A phenylalanine on one strand of a bacterial FMN-binding protein offers its aromatic ring to both helices of a 75-residue minibinder. Around it lie charged side chains, polar loops and nonpolar patches of the target. Every structure described here is a computer model, and every effect on binding is a prediction rather than a measurement.

The target sequence: MRFHPLTLLAPALVLTQPAVAEVYLTPEQAQAALFPGQALTPLPVTLTGAQVDAIESKSGVDVRNKAVQAWRAPDGATFILDEVLGKHEFISLAVAISKDGAVQGVEILEYKESYGHEVREAEWLAQFKGKTAADTLKLEKDVTNISGATLSSKHVTDGVHRLLVTWNVALKP

The starting binder: QESDDEEFRKEQKKLKKKRQERLEELLKALEKSSGSGSAGKAAIATIYSDSWEEFREEADKVRREYRERRERREQ

In silico complex, binder last:
């Protein structure tokens, strides 16, 4: 539609894109980024109460979703799409986990908070690569805090940890 | 302002819970009708994609209403 860019000149474009809520990737784009050239197979899992308890106990993080949105890659790796709560809004993220339980990558799909967009920065997200459920995964221990975005960086870090434990409990190939 | 923020957070959580319940229902119904074959896996991928888009659209609507309430109060 030719009129989408006309919804407003520079100020309107600012309102729809830059430093505020925006969608960076669709789930399909996140899959292509984390698993280039690979066809992923859906791996639907609904956690049992016992699995939820185990995940919460081992990660120290509440499980909000029993339906785990996961896909399997041909080499046995796993793609998980999930959300973590920021200050006011849910943050959409995806985590790629190797067949051996180590993070291969993390992508932020959508970030709608007014501050803390730095959690999307590739250098910060790269700190998760190689982490497993056995790692500490705490700010200022094995993951750098982001000044001015502490709550978001904490919740993304906690979310990655929870998903690694979820993988151990329910998604091992 | 703090009361409005709490209400907004509650509405966001309610939408996410509703989305989760609907997702569980759709996946359960699909399992009963088609199982785990190739067609079933393609349908799951579609359910996941549609669920994500619907949640985003509903959450955006709730955010617009919250913003409009705040703007009216500040005038």
């Amino acid at each position: 539609m030719r009129f989408h860019p006309l919804t407003l000149l520079a100020p309107a474009l600012v309102l729809t894109q830059p430093a505020v809520a925006e969608v960076y990737l669709t789930p399909e784009q996140a899959q292509a980024a984390l698993f280039p050239g690979q066809a992923l197979t859906p791996l639907p899992v609904t956690l049992t109460g016992a699995q939820v308890d185990a995940i919460e106990s081992k990660s120290g993080v509440d499980v909000r979703n029993k339906a785990v949105q996961a896909w399997r890659a041909p080499d046995g790796a796993t793609f998980i799409l999930d959300e973590v709560l920021g200050k006011h809004e849910f943050i959409s993220l995806a985590v790629a986990i190797s067949k051996d339980g180590a993070v291969q990558g993390v992508e932020i799909l959508e970030y709608k908070e007014s501050y803390g967009h730095e959690v999307r920065e590739a250098e910060w997200l790269a700190q998760f690569k190689g982490k497993t459920a056995a790692d500490t995964l705490k700010l200022e221990k094995d993951v750098t805090n982001i000044s001015g975005a502490t709550l978001s960086s904490k919740h993304v870090t906690d979310g990655v940890h929870r998903l690694l434990v979820t993988w151990n409990v329910a998604l091992k190939p | 302002q703090e009361s409005d923020d709490e209400e907004f957070r509650k509405e966001q959580k309610k939408l996410k819970k509703k989305r989760q319940e609907r997702l569980e229902e759709l996946l359960k119904a699909l399992e009963k009708s088609s199982g785990s074959g190739s067609a079933g896996k393609a349908a799951i991928a579609t359910i996941y994609s549609d669920s994500w888009e619907e949640f985003r659209e509903e959450a955006d609507k709730v955010r617009r209403e919250y913003r409009e309430r705040r703007e009216r109060r500040e005038q």

That ring is Phe90. The binder's first helix lies against it and reaches the target's His88, Glu83 and Asn65. The second helix runs from the target's Pro42 and Pro44, past Trp71, to Glu110 and Glu89. Each variant is compared with the parent sequence, meaning the best design up to that point.

With Gln12Ala, predicted affinity falls. Gln12, on the binder's first helix, rests against the target's Phe90, and with alanine there the model no longer places the binder reliably. Glutamine is polar at its tip, but its methylene groups can cover part of an aromatic ring. Alanine's lone methyl is probably too short to do the same. The parent sequence stays.

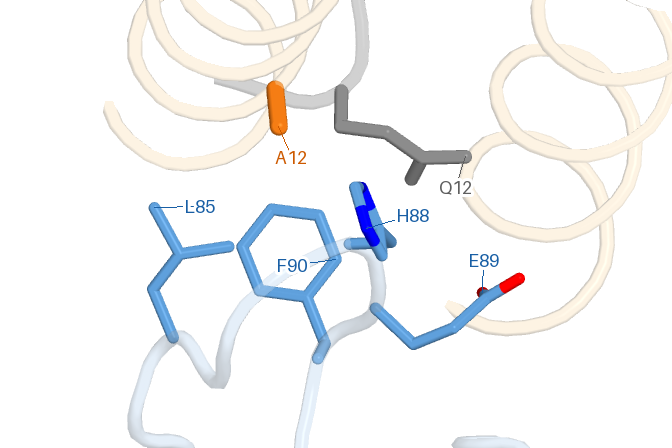
Gln12Ala near the target's Leu85, His88, Glu89 and Phe90, with the old side chain in gray, the new one in orange and target residues in blue. Throughout, dashed lines are the polar contacts of just the one model drawn; a bond that most other predictions lack is treated as absent in the text.

Lys41Arg leaves computed binding essentially unchanged. At this position on the second helix, both side chains lean on the target's Thr41. The binder's Gln12 picks up a hydrogen bond to the target's Glu89, with no evident benefit. One long, positive side chain seems to serve as well as the other, and the replacement is not kept.

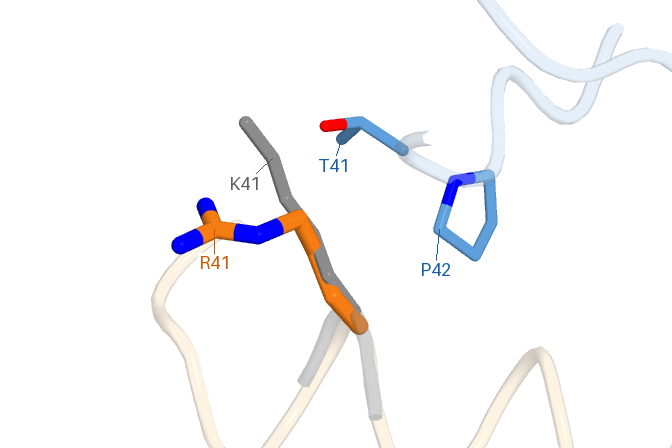
Lys41Arg beside the target's Thr41 and Pro42.

Arg63Asp sends computed binding down. Further along the second helix, Arg63 forms a salt bridge with the target's Glu89 and lies against both that residue and Lys112, despite sharing the lysine's charge. The aspartate variant has no dependable binding pose. A likely reason is that it removes the salt bridge and brings a negative charge toward Glu89. Arginine is retained.

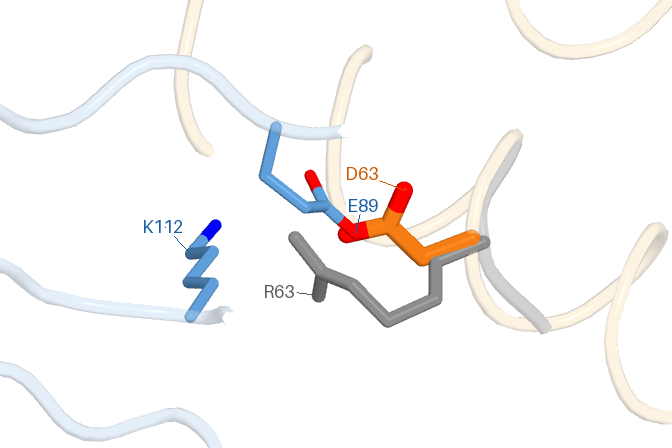
Arg63Asp, overlaid on the earlier design's pose, with the target's Glu89 and Lys112.

Predicted affinity also falls with Arg63Val. Again the model cannot settle on a placement, so the parent sequence stands. Valine is uncharged, which suggests that repulsion is not the whole explanation for the aspartate result. Both replacements lack arginine's reach and positive charge, and both are less comfortable in a helix.

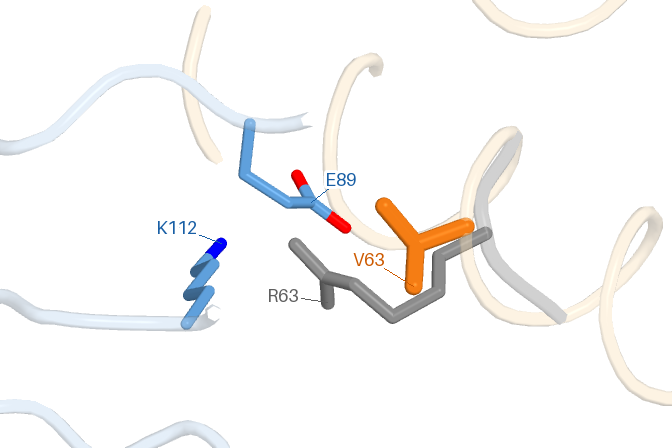
Arg63Val, superimposed on the earlier design's pose, near the target's Glu89 and Lys112.

For Ile44Glu, computed binding goes down. The binder's Ile44, on the second helix, sits against the target's Pro42 and Pro44, while the glutamate variant gives no trustworthy pose. Proline rings present a hydrocarbon surface that suits isoleucine. A carboxylate pressed there would probably shed water without finding a partner. Isoleucine stays.

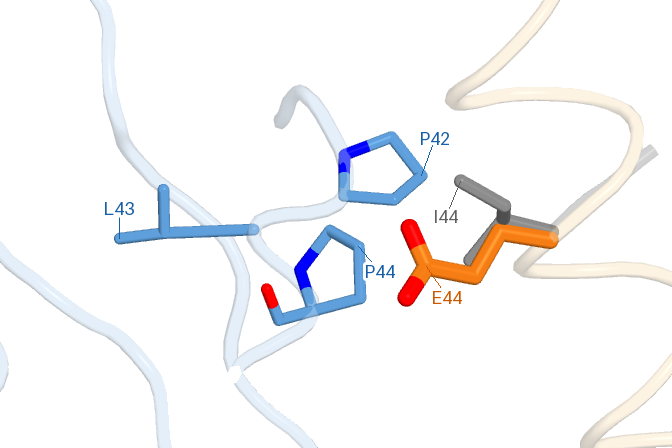
Ile44Glu, placed on the earlier design's pose, with the target's Pro42, Leu43 and Pro44.

With Lys16Asn, predicted affinity rises sharply. Lys16, on the first helix, lies against the target's Phe90 and forms a salt bridge with Glu83. Asparagine gives up that bridge, keeps the contact with Phe90 and makes a hydrogen bond to the target's Asn65. Other binder residues adjust as well: Gln20 gains a hydrogen bond to Asn65, Glu24 meets the target's Thr46, and Lys13 settles on Leu85 and is no longer close to the like-charged Arg64.

The shorter, neutral amide may let this helix seat better along the target's loop. The salt bridge may be dispensable because the binder's Arg19 also pairs with Glu83 in the starting design. This variant becomes the parent sequence.

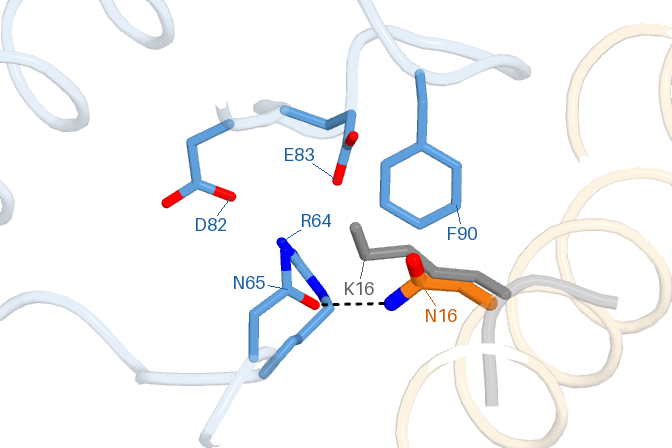
Lys16Asn among the target's Arg64, Asn65, Asp82, Glu83 and Phe90.

Computed binding goes far down with Gln20Asp/Arg63Val. In the parent sequence, the binder's Gln20 makes hydrogen bonds to the target's Asn65 and the backbone of Ala67, while Arg63 now forms salt bridges with Glu22 as well as Glu89. The variant cannot be positioned with confidence and is dropped. Aspartate is shorter than glutamine and has no side-chain hydrogen bond donor, but its effect cannot be separated from that of losing the arginine.

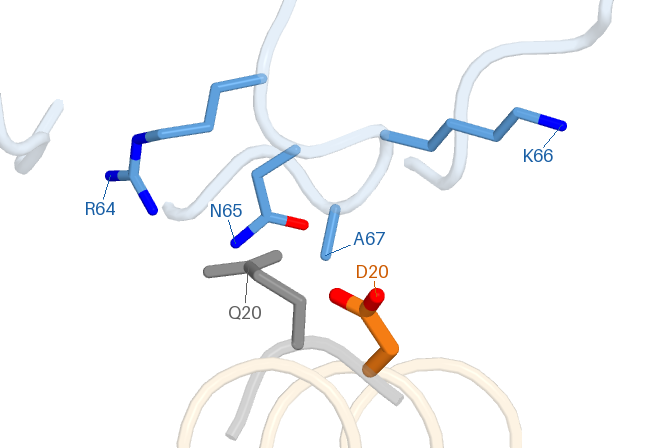
Gln20Asp beside the target's Arg64, Asn65, Lys66 and Ala67.

Arg63Val by itself, on the parent sequence carrying Asn16, brings a large fall in predicted affinity. Valine cannot pair with the target's Glu22 or Glu89, and no reliable pose emerges. This replacement is thus enough to account for the preceding result, leaving the effect of Gln20Asp unknown. The parent sequence is unchanged.

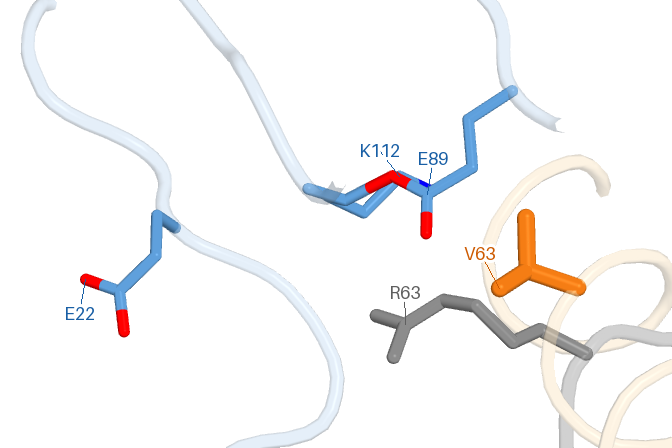
Arg63Val with the target's Glu22, Glu89 and Lys112.

Under Ala45Met/Arg63Glu, computed binding goes down steeply. The binder's Ala45 only grazes the target's Pro42, whereas Arg63 is engaged with Glu22 and Glu89. The variant's placement is uncertain. Putting a glutamate near those acidic residues is the likelier cause, given the other results at position 63, though methionine could also crowd Pro42. Neither replacement is tested alone, and neither is carried forward.

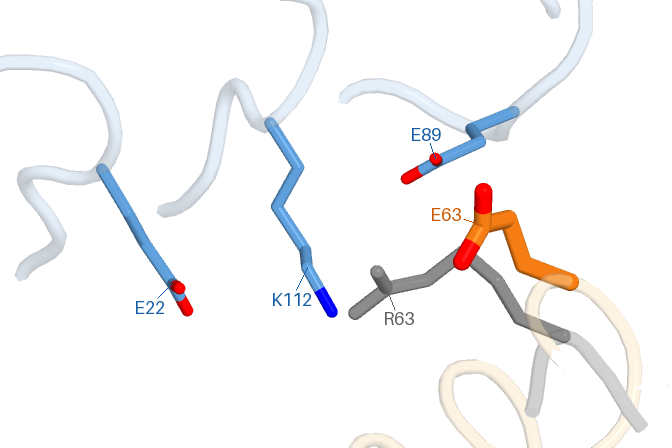
Arg63Glu near the target's Glu22, Glu89 and Lys112.

Tyr48Trp makes predicted affinity fall a long way. Tyr48, on the binder's second helix, lies against the target's Gln69 and Trp71 and makes a hydrogen bond to the backbone of Val68. Tryptophan keeps the packing and also reaches Pro42, but the hydrogen bond is gone. On the first helix, Lys13 leaves the target's Leu85, Leu23 leaves Ala67, and Gln20 loses its hydrogen bond to Asn65. The larger ring system, lacking a hydroxyl, appears to nudge the whole binder out of position. Tyrosine stays.

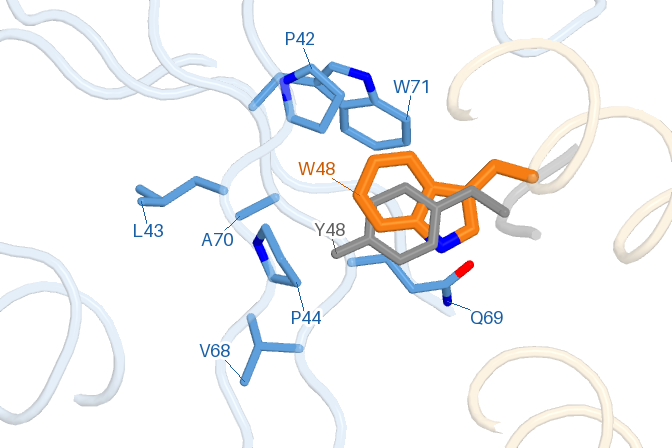
Tyr48Trp with the target's Pro42, Leu43, Pro44, Val68, Gln69, Ala70 and Trp71.

For Arg56Tyr, computed binding goes down markedly. Arg56, on the second helix, rests on the target's Glu110 and forms a salt bridge with it. With tyrosine, the model finds no convincing arrangement of the complex. A rigid, neutral ring may fit this acidic spot less well than a flexible, positive chain, although shape and charge cannot be told apart here. The replacement is discarded.

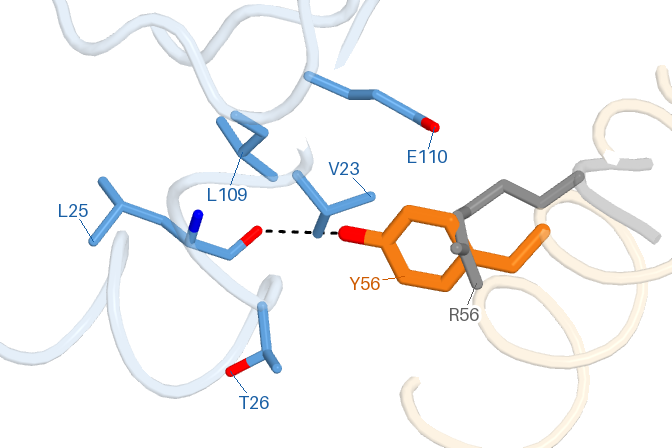
Arg56Tyr near the target's Val23, Leu25, Thr26, Leu109 and Glu110.

Arg63Asp, now in the Asn16 background, causes predicted affinity to fall heavily. The salt bridges to the target's Glu22 and Glu89 are no longer possible, and the pose is again unresolved. Aspartate might in principle pair with the target's Lys112, but any such attraction seems insufficient. Arginine remains.

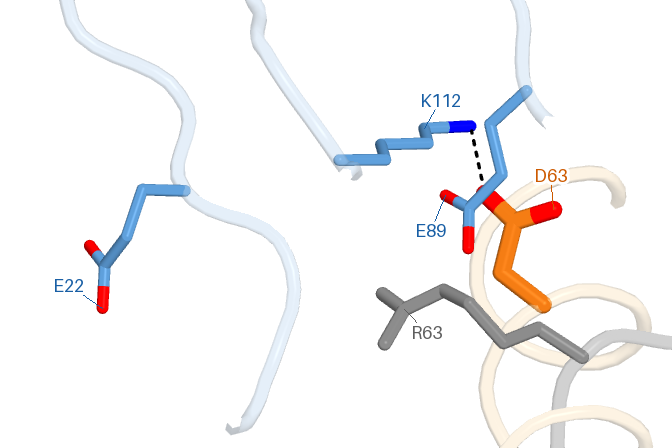
Arg63Asp beside the target's Glu22, Glu89 and Lys112.

With Glu24Val/Lys41Leu, computed binding goes up. Valine on the first helix takes over glutamate's contact with the target's Thr46, and leucine on the second takes over lysine's contact with Thr41. The binder's Gln20 gains a hydrogen bond to the backbone of the target's Lys66, while its Leu27 loses touch with Pro44. Threonine carries a methyl group, so nonpolar neighbors may suit these spots better than charges that are costly to shield from water. The gain cannot be assigned to either replacement, and both enter the parent sequence.

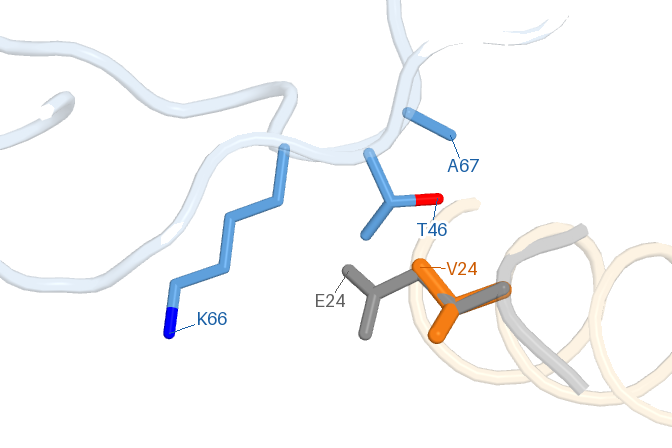
Glu24Val with the target's Thr46, Lys66 and Ala67.

Predicted affinity rises with Ser49Leu. Ser49, on the second helix, makes a hydrogen bond to the target's Glu28 in the starting design but hardly reaches it in the current parent sequence. Leucine extends to Pro27, Glu28 and Trp71, plausibly filling a gap beside the proline and indole rings. The binder's Leu41 and Ala45 now rest on the target's Pro42, and its Trp52 gains a hydrogen bond to Ser92.

The binder's Arg56 loses its salt bridge to Glu110 while still lying against that residue, which hints that the earlier tyrosine result involves more than a broken ion pair. Leu49 joins the parent sequence.

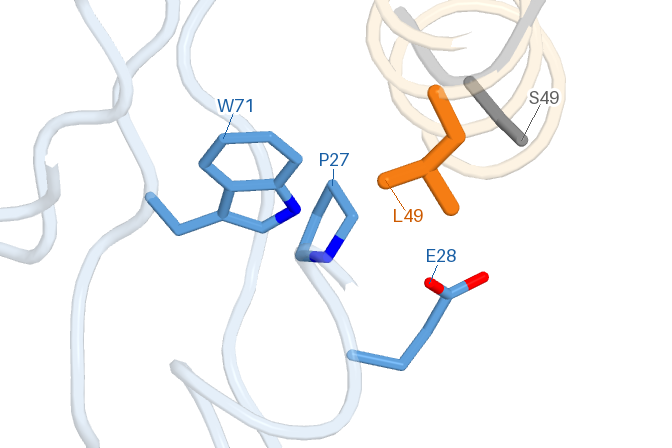
Ser49Leu beside the target's Pro27, Glu28 and Trp71.

When Arg63Val is made in this parent sequence, computed binding goes down sharply. Arg63 still pairs with the target's Glu22 and Glu89 and lies along Lys112, and valine once more leaves the binder without a credible pose. The added nonpolar contacts elsewhere apparently cannot compensate, so arginine is kept.

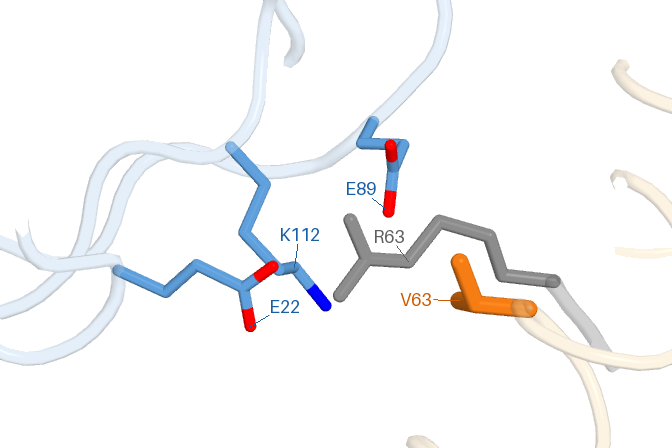
Arg63Val, overlaid on the earlier design's pose, with the target's Glu22, Glu89 and Lys112.

The best design overall is Lys16Asn/Glu24Val/Lys41Leu/Ser49Leu. Its predicted binding is far stronger than that of the starting binder, and its interface is modelled with confidence.

The final sequence: QESDDEEFRKEQKKLNKKRQERLVELLKALEKSSGSGSAGLAAIATIYLDSWEEFREEADKVRREYRERRERREQ

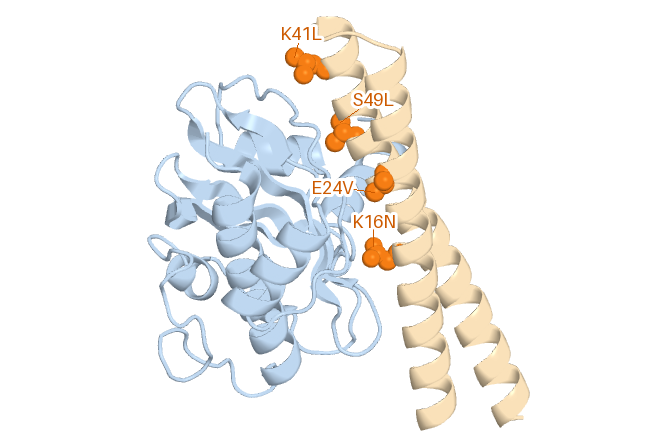
The final complex, with the target in pale blue, the binder in pale orange and the side chains that differ from the start as orange spheres.

The predictions favor a binder that matches this target patch by patch. On the first helix, they favor glutamine over alanine at position 12 to cover the target's Phe90, and a short, neutral amide at 16 to meet Asn65. On the second, they favor nonpolar side chains at 44, against the target's Pro42 and Pro44, and at 49, against Pro27 and Trp71, with tyrosine at 48 to reach the target's backbone. Valine at 24 and leucine at 41 are favored as a pair beside the target's threonines. Arginine is preferred at 56, next to the target's Glu110, and most consistently at 63, facing Glu22 and Glu89. The modelled outcomes argue against a negative charge on the proline patch, a bulkier ring at 48, tyrosine at 56, and a short or acidic side chain at 63.